The chemical problem at this site is how to cover an exposed phenylalanine and its valine neighbours while satisfying the charged side chains around them. They sit on a largely helical surface of a nucleotidyltransferase family protein from Nitrobacteraceae, and the binder is a nanobody. All structures and binding effects here are computed predictions, with no laboratory measurement behind them.

Target sequence: MNSADIVDTLRRSEQALRARGVQRAALFGSVARGDDRPGSDIDIMVEIDPEAHITVFDYVGLKEFIAGLFEGPVDVVSRDNLKPHLRPAATADAIYAF

Starting nanobody: QVQLVESGGGLVQAGGSLRLSCAASGSTFIFDLMGWYRQAPGKQRDFLAVILSSGRAYYADSVKGRFTISRDNAKNTAYLQMNSLKVEDTAVYYCAARRTTDDLRDYWGQGTQVTVSS

Computed backbone of the complex, before any changes:
């Protein structure tokens, strides 16, 4: 599964993701850079709309929804939950679907 | 009508353990999400743990390593094992559940008191 297919899947899911409180969604990490190996996670970064007031149950549901869009291991992180020193590298590699 | 009923609360000495149960009744379905929150006097309700029907669990950092969530899908029941209890764990403990991960409706129990004495 290549980065273009992953980004297209996220884009086609935009309405469903926005309904779950997502403002922006991006592929990042090794798959976005093109240096992934067999067994690499698909790393998805989401930005949560602060006005959505989503609960922890909502966020867990969101993680599971995104994982269900793909075959293989998926790691979903919120941009705001990234440690500040890791955030520049993650966003520099990010390919935003929306 | 679907109801969540918590049990297992009570008075316990610091350093002790309690196991809370949350039984779902009146449901024709198994909840995808079952979880625990607590509320101490004068504070907002805090998330503690959630477990999916798959068995995957998520924990608040404040209780990771001391509390363990588990579930029995056949009984539609969730459990919270609380070890190494501290006075700061004193609160009303609430069970919450959600039918499917994409549902917007949450079900809540009435709560069970846990009091940890020094």
């Amino acid at each position: 599964m290549n980065s273009a297919d992953i980004v297209d899947t996220l884009r086609r899911s935009e309405q469903a993701l926005r309904a779950r409180g997502v403002q922006r969604a991006a592929l990042f990490g090794s798959v976005a850079r093109g240096d992934d190996r067999p067994g690499s996670d698909i790393d998805i970064m989401v930005e949560i709309d602060p006005e959505a007031h989503i609960t922890v149950f909502d966020y867990v549901g969101l993680k599971e929804f995104i994982a269900g869009l793909f075959e293989g291991p998926v790691d979903v992180v919120s941009r705001d939950n990234l440690k500040p020193h890791l955030r520049p590298a993650a966003t520099a590699d990010a390919i935003y679907a929306f | 009508q679907v109801q969540l009923v918590e049990s297992g609360g009570g008075l316990v000495q610091a350093g002790g353990s309690l196991r809370l149960s949350c039984a779902a009744s009146g449901s024709t379905f198994i909840f995808d999400l079952m979880g625990w929150y607590r509320q101490a006097p004068g504070k907002q309700r805090d998330f503690l743990a959630v477990i999916l029907s798959s068995g995957r669990a998520y924990y608040a950092d404040s209780v990771k390593g001391r509390f363990t969530i588990s579930r029995d899908n056949a009984k539609n029941t969730a459990y919270l094992q609380m070890n190494s209890l501290k006075v700061e764990d004193t609160a009303v403990y609430y069970c919450a559940a959600r039918r499917t991960t994409d549902d917007l409706r949450d079900y809540w129990g009435q709560g069970t008191q846990v009091t940890v004495s020094s």

Numbering runs sequentially along each chain and follows no antibody scheme. At the start, target F57 is surrounded by binder L33 (CDR1), Y37 (framework), V50 (CDR2), A96 and R98 (both CDR3). Binder F47 lies against target V56, while binder L52 and Y58 cover target V60. Salt bridges join binder R56, R98 and D102 to target E64, D58 and R20, respectively. Each design mutates the running best, initially this starting nanobody.

Design 1, A96G/A97G/R98K: predicted binding deteriorates sharply versus the running best. Binder A96 and R98 originally pack against target F57, which A97 only grazes. The variant cannot be placed confidently, so any explanation is inference. Adjacent glycines probably loosen the base of CDR3, and lysine keeps the charge for target D58 but lacks arginine's flat guanidinium group.

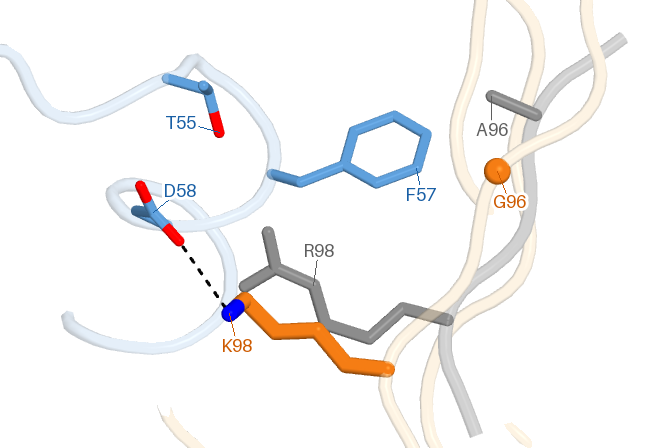
R98K and A96G near target T55, F57 and D58, with old side chains gray, new ones orange and target residues blue. Only one of the repeated predictions is pictured each time, with dashes for its possible hydrogen bonds; the text counts only contacts that most of the models share.

Against the target, L33I/D106L (design 2) makes for a much worse predicted binder. Binder L33 rests on target F57, and D106 in CDR3 just brushes it. No reliable pose emerges after the change. Isoleucine branches closer to the backbone and may fit the ring poorly, though removing the CDR3 charge could also matter.

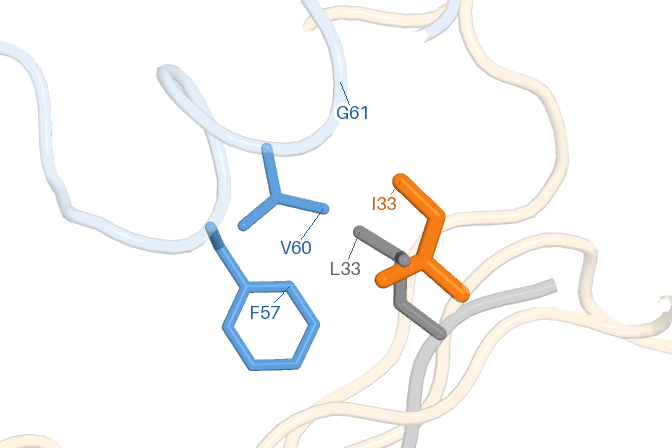
L33I beside target F57, V60 and G61.

Predicted affinity for the L33F/V50F/Y58L variant (design 3) goes far down. Binder L33 and V50 already touch target F57, so larger rings could crowd it out. Leucine also cannot make the hydrogen bond from binder Y58 to target E64. The modelled complex is too uncertain to show either effect.

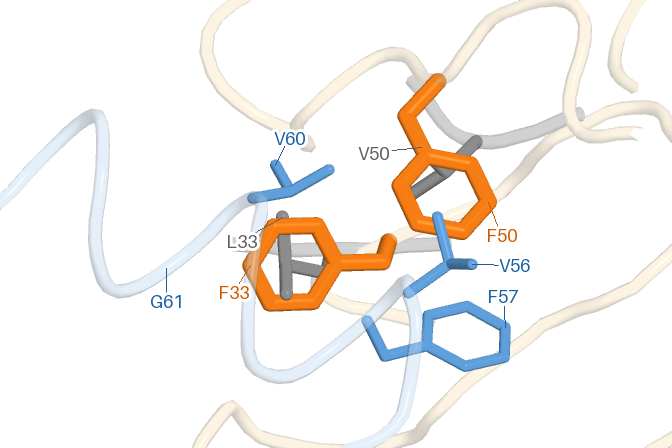
V50F and L33F with target V56, F57, V60 and G61.

Design 4, G35L/D102R: computed binding falls well below the running best. Binder G35 in CDR1 sits at the edge of target F57, where leucine may find no room. Binder D102 pairs with target R20, and arginine would turn that attraction into repulsion. Both are plausible causes, but there is no dependable pose to inspect.

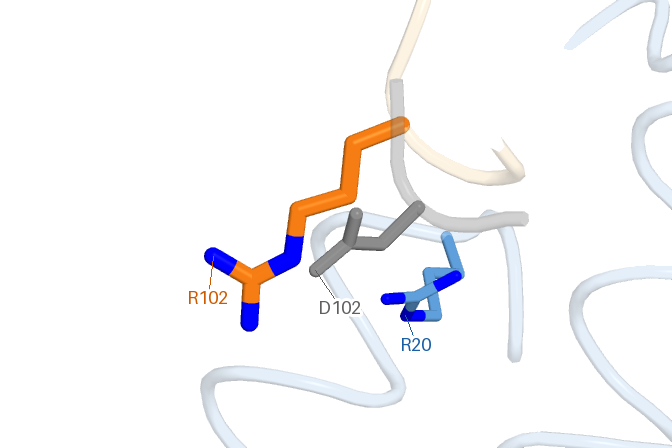
D102R next to target R20.

F29S/A57T/R98G (design 5) is predicted to make a far weaker binder. Neither F29 in CDR1 nor A57 in CDR2 has a steady target contact, whereas binder R98 both lies against target F57 and pairs with target D58. Glycine can do neither, making it the natural suspect, although the variant's placement is unresolved and the mutations are not separated.

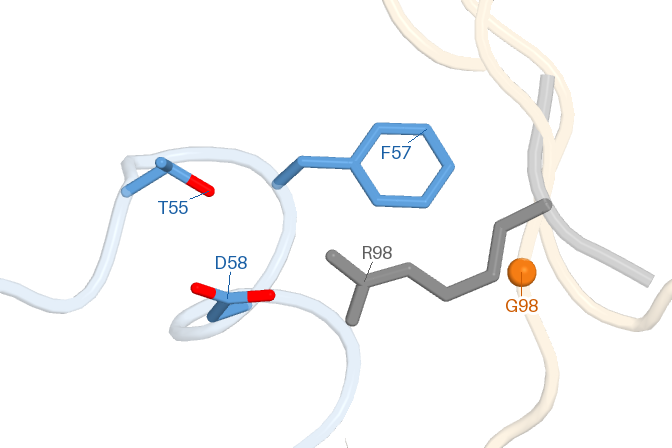
R98G with target T55, F57 and D58.

Predicted affinity for the S54R/T100S/L104P variant (design 6) stays about the same. In CDR2, binder R54 gains a salt bridge to target E64 where serine had no steady contact, and the mutated CDR3 positions have none before or after. An exposed ion pair may barely repay the cost of shedding water. These mutations are not carried forward.

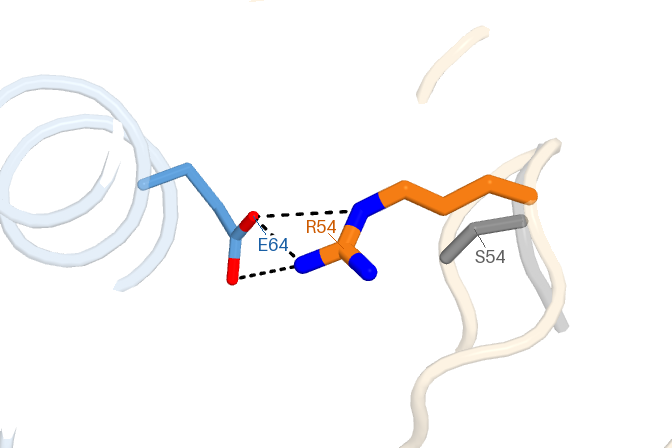
S54R alongside target E64.

Design 7, M34T/G35M: modelled binding deteriorates badly. Both CDR1 residues originally only skim target F57, and the variant gives no trustworthy pose. Residue 34 typically points into a nanobody's core, so threonine may disturb the fold. Methionine at binder position 35, like leucine earlier, may fill space that the target's ring needs.

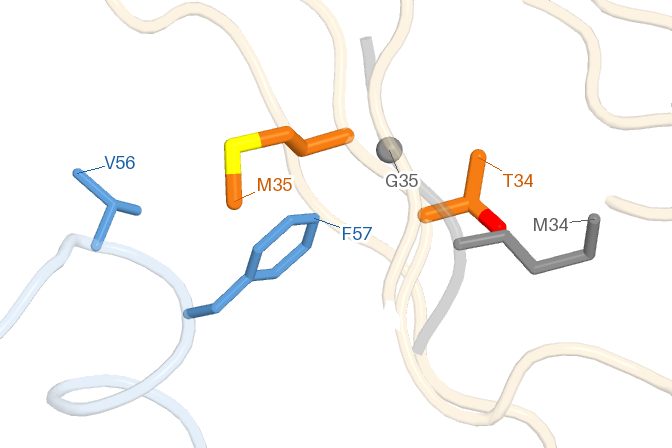
G35M and M34T near target V56 and F57.

Against the target, Y58V/R98Y (design 8) makes for a much poorer binder in the prediction. Binder Y58 lies across target V60 and K63 and hydrogen-bonds to E64, a reach valine lacks. Tyrosine at binder position 98 could in principle meet target F57 but cannot form the salt bridge to D58. Where the new side chains would settle is unclear.

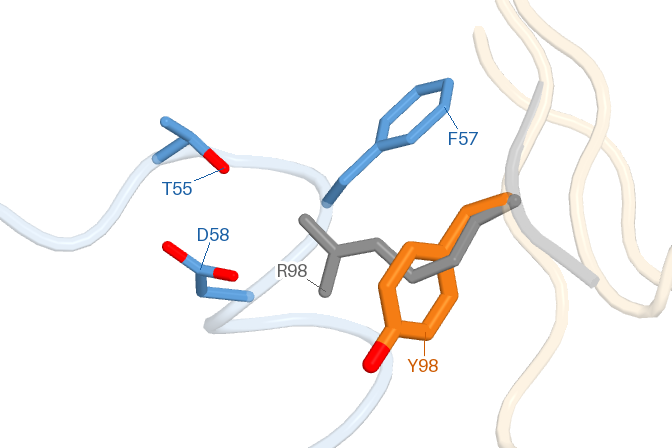
R98Y near target T55, F57 and D58, with the variant laid onto the earlier design's pose.

Predicted affinity for the T100N/D102P variant (design 9) goes up by a large margin. Binder T100 had no steady contact, but N100 hydrogen-bonds to the backbone of target E64 and packs against F65. Binder P102 gives up the salt bridge to target R20 and takes a backbone hydrogen bond to it instead. Proline may hold CDR3 in a useful shape while the asparagine amide anchors it, though neither mutation is tested alone.

Elsewhere, binder L33 gains contact with target G61, binder Y37 hydrogen-bonds to target T55, and binder F47 reaches target F57, while binder T101 leaves target G61. This becomes the running best.

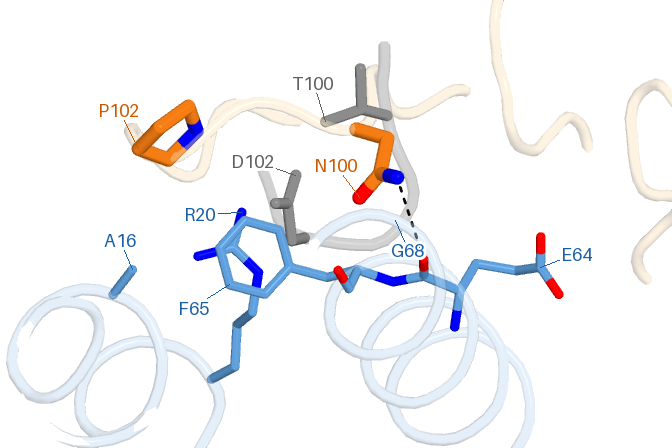
D102P and T100N near target R20, E64 and F65, with the old binder laid onto the new pose.

Design 10, F29S/I30T/R105Y: predicted binding deteriorates versus the running best. None of these CDR1 and CDR3 positions steadily touches the target, before or after. Yet binder T101 and P102 lose their backbone hydrogen bonds to target R20, while binder N100 gains one and T101 settles against target F65. That suggests an indirect, unfavourable shift of CDR3.

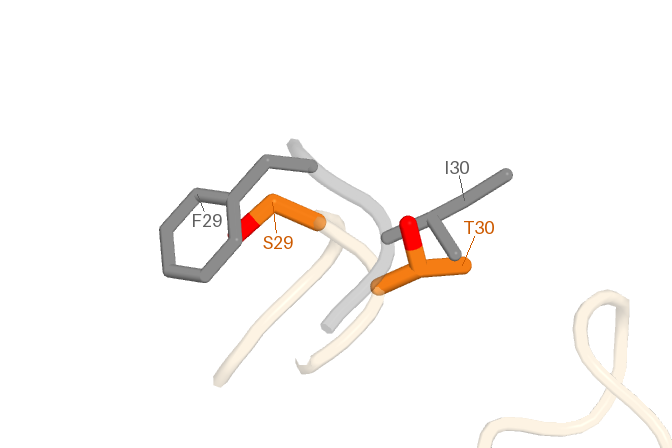
F29S and I30T, with no target residue close enough to draw.

F29S/S54K/R105Y (design 11) makes for a better predicted binder. The contacts do not explain it, since neither the old nor the new residues steadily engage the target. Design 10 shares F29S/R105Y, so the difference between them lies in keeping binder I30, adding K54 in CDR2, or both. All three mutations join T100N/D102P in the running best.

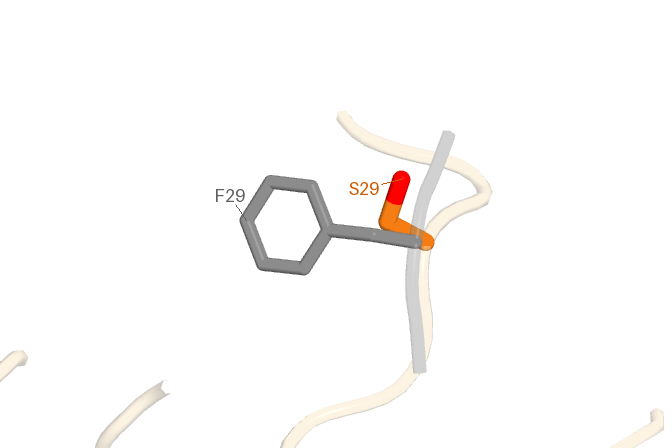
F29S, with no target residue near enough to appear.

Expected affinity for the L33Y/Y58L/N100D variant (design 12) drops steeply. In the running best, binder L33 fits against target F57 and G61, binder Y58 covers target V60, and binder N100 hydrogen-bonds to the backbone of target E64 and F65. Aspartate cannot donate such bonds and brings negative charge near E64, while tyrosine may be too bulky at position 33. With no convincing pose, these remain hypotheses.

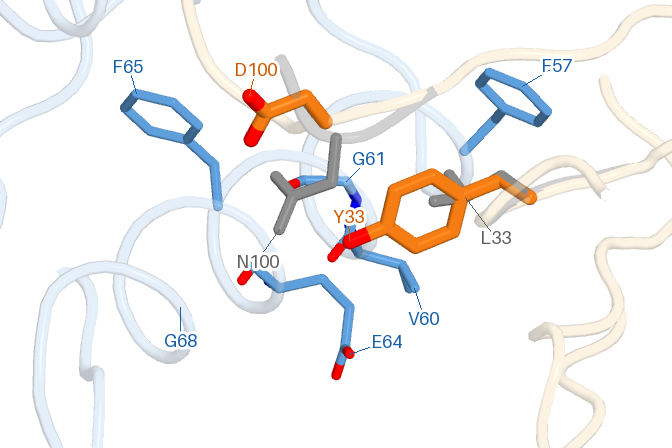
N100D and L33Y near target F57, G61, E64 and F65, with the variant laid onto the earlier design's pose.

Design 13, N100L/P102L/L104W: computed binding is far weaker than for the running best. The mutations remove the binder's amide at 100 and the proline whose backbone bonds to target R20, and they enlarge L104, which now rests against R20. The new contacts cannot be assigned, but hydrophobic bulk seems a poor substitute for this loop's polar geometry.

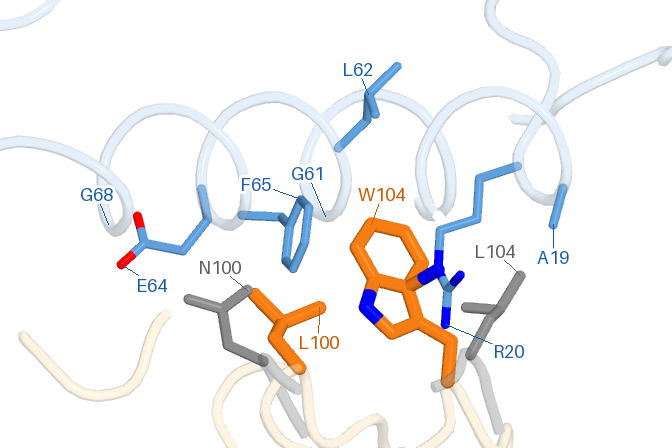
N100L and L104W among target A19, R20, E64 and F65.

Against the target, T101V/P102I/L104N (design 14) makes for a far worse modelled binder. Binder V101 trades a backbone hydrogen bond to target R20 for packing against target G61 and E64. Binder I102 keeps its backbone bond to R20 and adds contact with target F65, but N104 hardly reaches R20.

Further away, binder R98 gains packing against target D58, while binder L33 loses target G61 and binder Y37 loses both its packing and its hydrogen bond with target T55. The new loop contacts apparently come at the expense of how the whole nanobody sits.

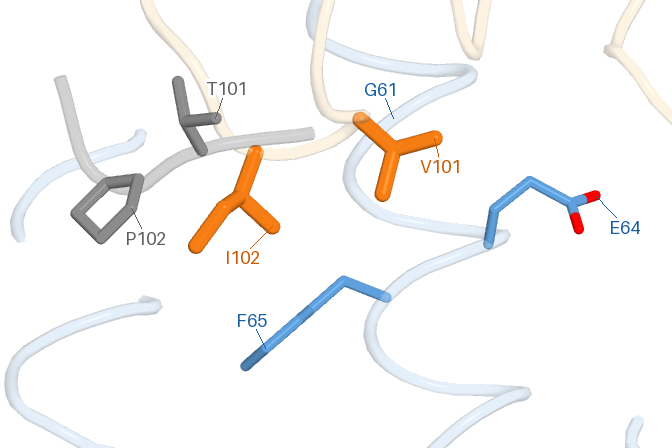
P102I and T101V near target G61, E64 and F65, with the old binder laid onto the new pose.

Predicted affinity for the N100S/T101V variant (design 15) goes down heavily. Serine is polar but may be too short to reach the target backbone at E64 and F65 as binder N100 does. Binder T101 has a backbone hydrogen bond to target R20, which valine lacked in design 14. Here the pose is too uncertain to check whether that recurs.

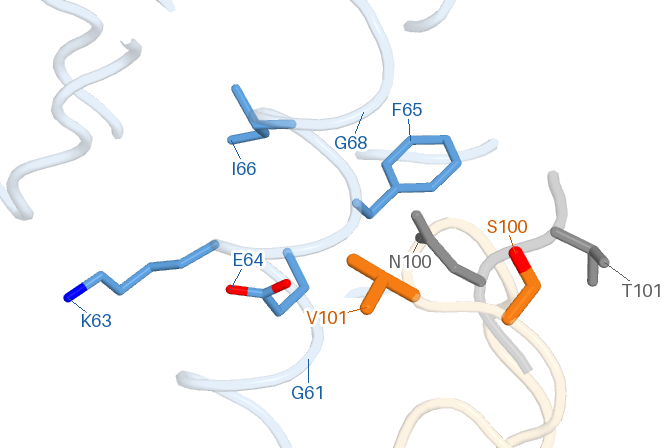
T101V and N100S near target G61, E64, F65 and G68, with the variant laid onto the earlier design's pose.

Design 16, V50Y/N100Y: predicted binding deteriorates severely. Binder V50 is tucked against target F57 and V60, and binder N100 lies close to the target helix at E64 and F65. No credible arrangement is found for the variant. Tyrosine is plausibly too large in either place, as phenylalanine may have been at position 50 earlier.

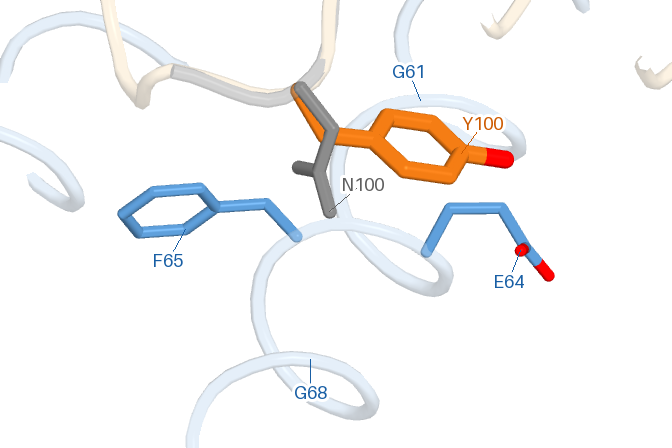
N100Y near target G61, E64, F65 and G68, with the variant laid onto the earlier design's pose.

L52I/Y58R/A97G (design 17) makes for an essentially unchanged predicted binder. Binder I52 keeps contact with target E64 but loses V60, and binder R58 only brushes target V56 and V60 where tyrosine packed against V60. Binder G97 grazes target F57 as alanine did, and binder L33 picks up target E64. This CDR2 edge seems fairly tolerant, but the running best stays as it is.

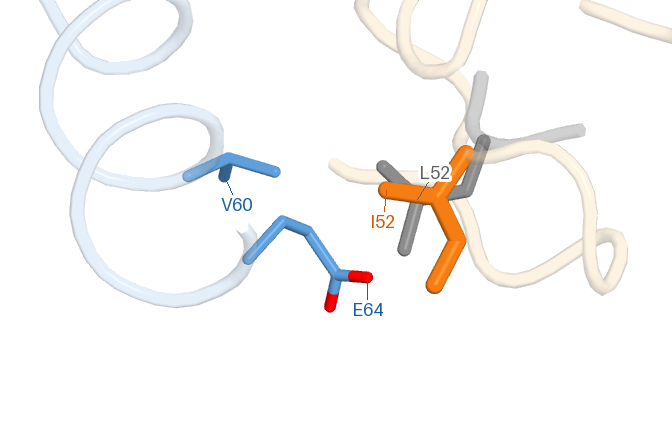
L52I beside target V60 and E64.

The best overall is design 11, which carries F29S/S54K/T100N/D102P/R105Y. It is predicted to bind far better than the starting nanobody, with a confidently modelled interface.

Final sequence: QVQLVESGGGLVQAGGSLRLSCAASGSTSIFDLMGWYRQAPGKQRDFLAVILSKGRAYYADSVKGRFTISRDNAKNTAYLQMNSLKVEDTAVYYCAARRNTPDLYDYWGQGTQVTVSS

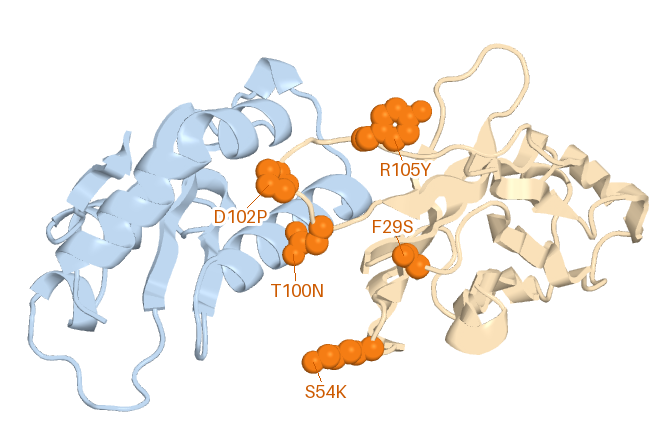
The whole final complex, with the target pale blue, the binder pale orange and side chains that differ from the start as orange spheres.

What the predictions favor first is a close-fitting pocket for target F57, built from binder L33, Y37, F47, V50, A96 and R98. That means modest aliphatic side chains at 33 and 50, small residues at 35 and 96, and the framework aromatics, with Y37 also bonding to target T55. Arginine suits position 98 because it can both cover the ring and pair with target D58. Every design that enlarges 33, 35 or 50, or replaces R98, fares much worse in prediction, although always alongside other mutations.

They also favor a CDR3 that meets the target through backbone hydrogen bonds: asparagine at 100 for target E64 and F65, and threonine and proline at 101 and 102 for target R20, with binder L104 resting against that arginine. Perfect charge matching appears less important, since the best design leaves binder R98 near target R20 and binder D106 near target D58. Binder L52 and Y58 cover target V60 but allow some variation. The changes to avoid are extra bulk around target F57, a short, acidic or bulky replacement for binder N100, and hydrophobic swaps that disturb the loop's hold on target R20.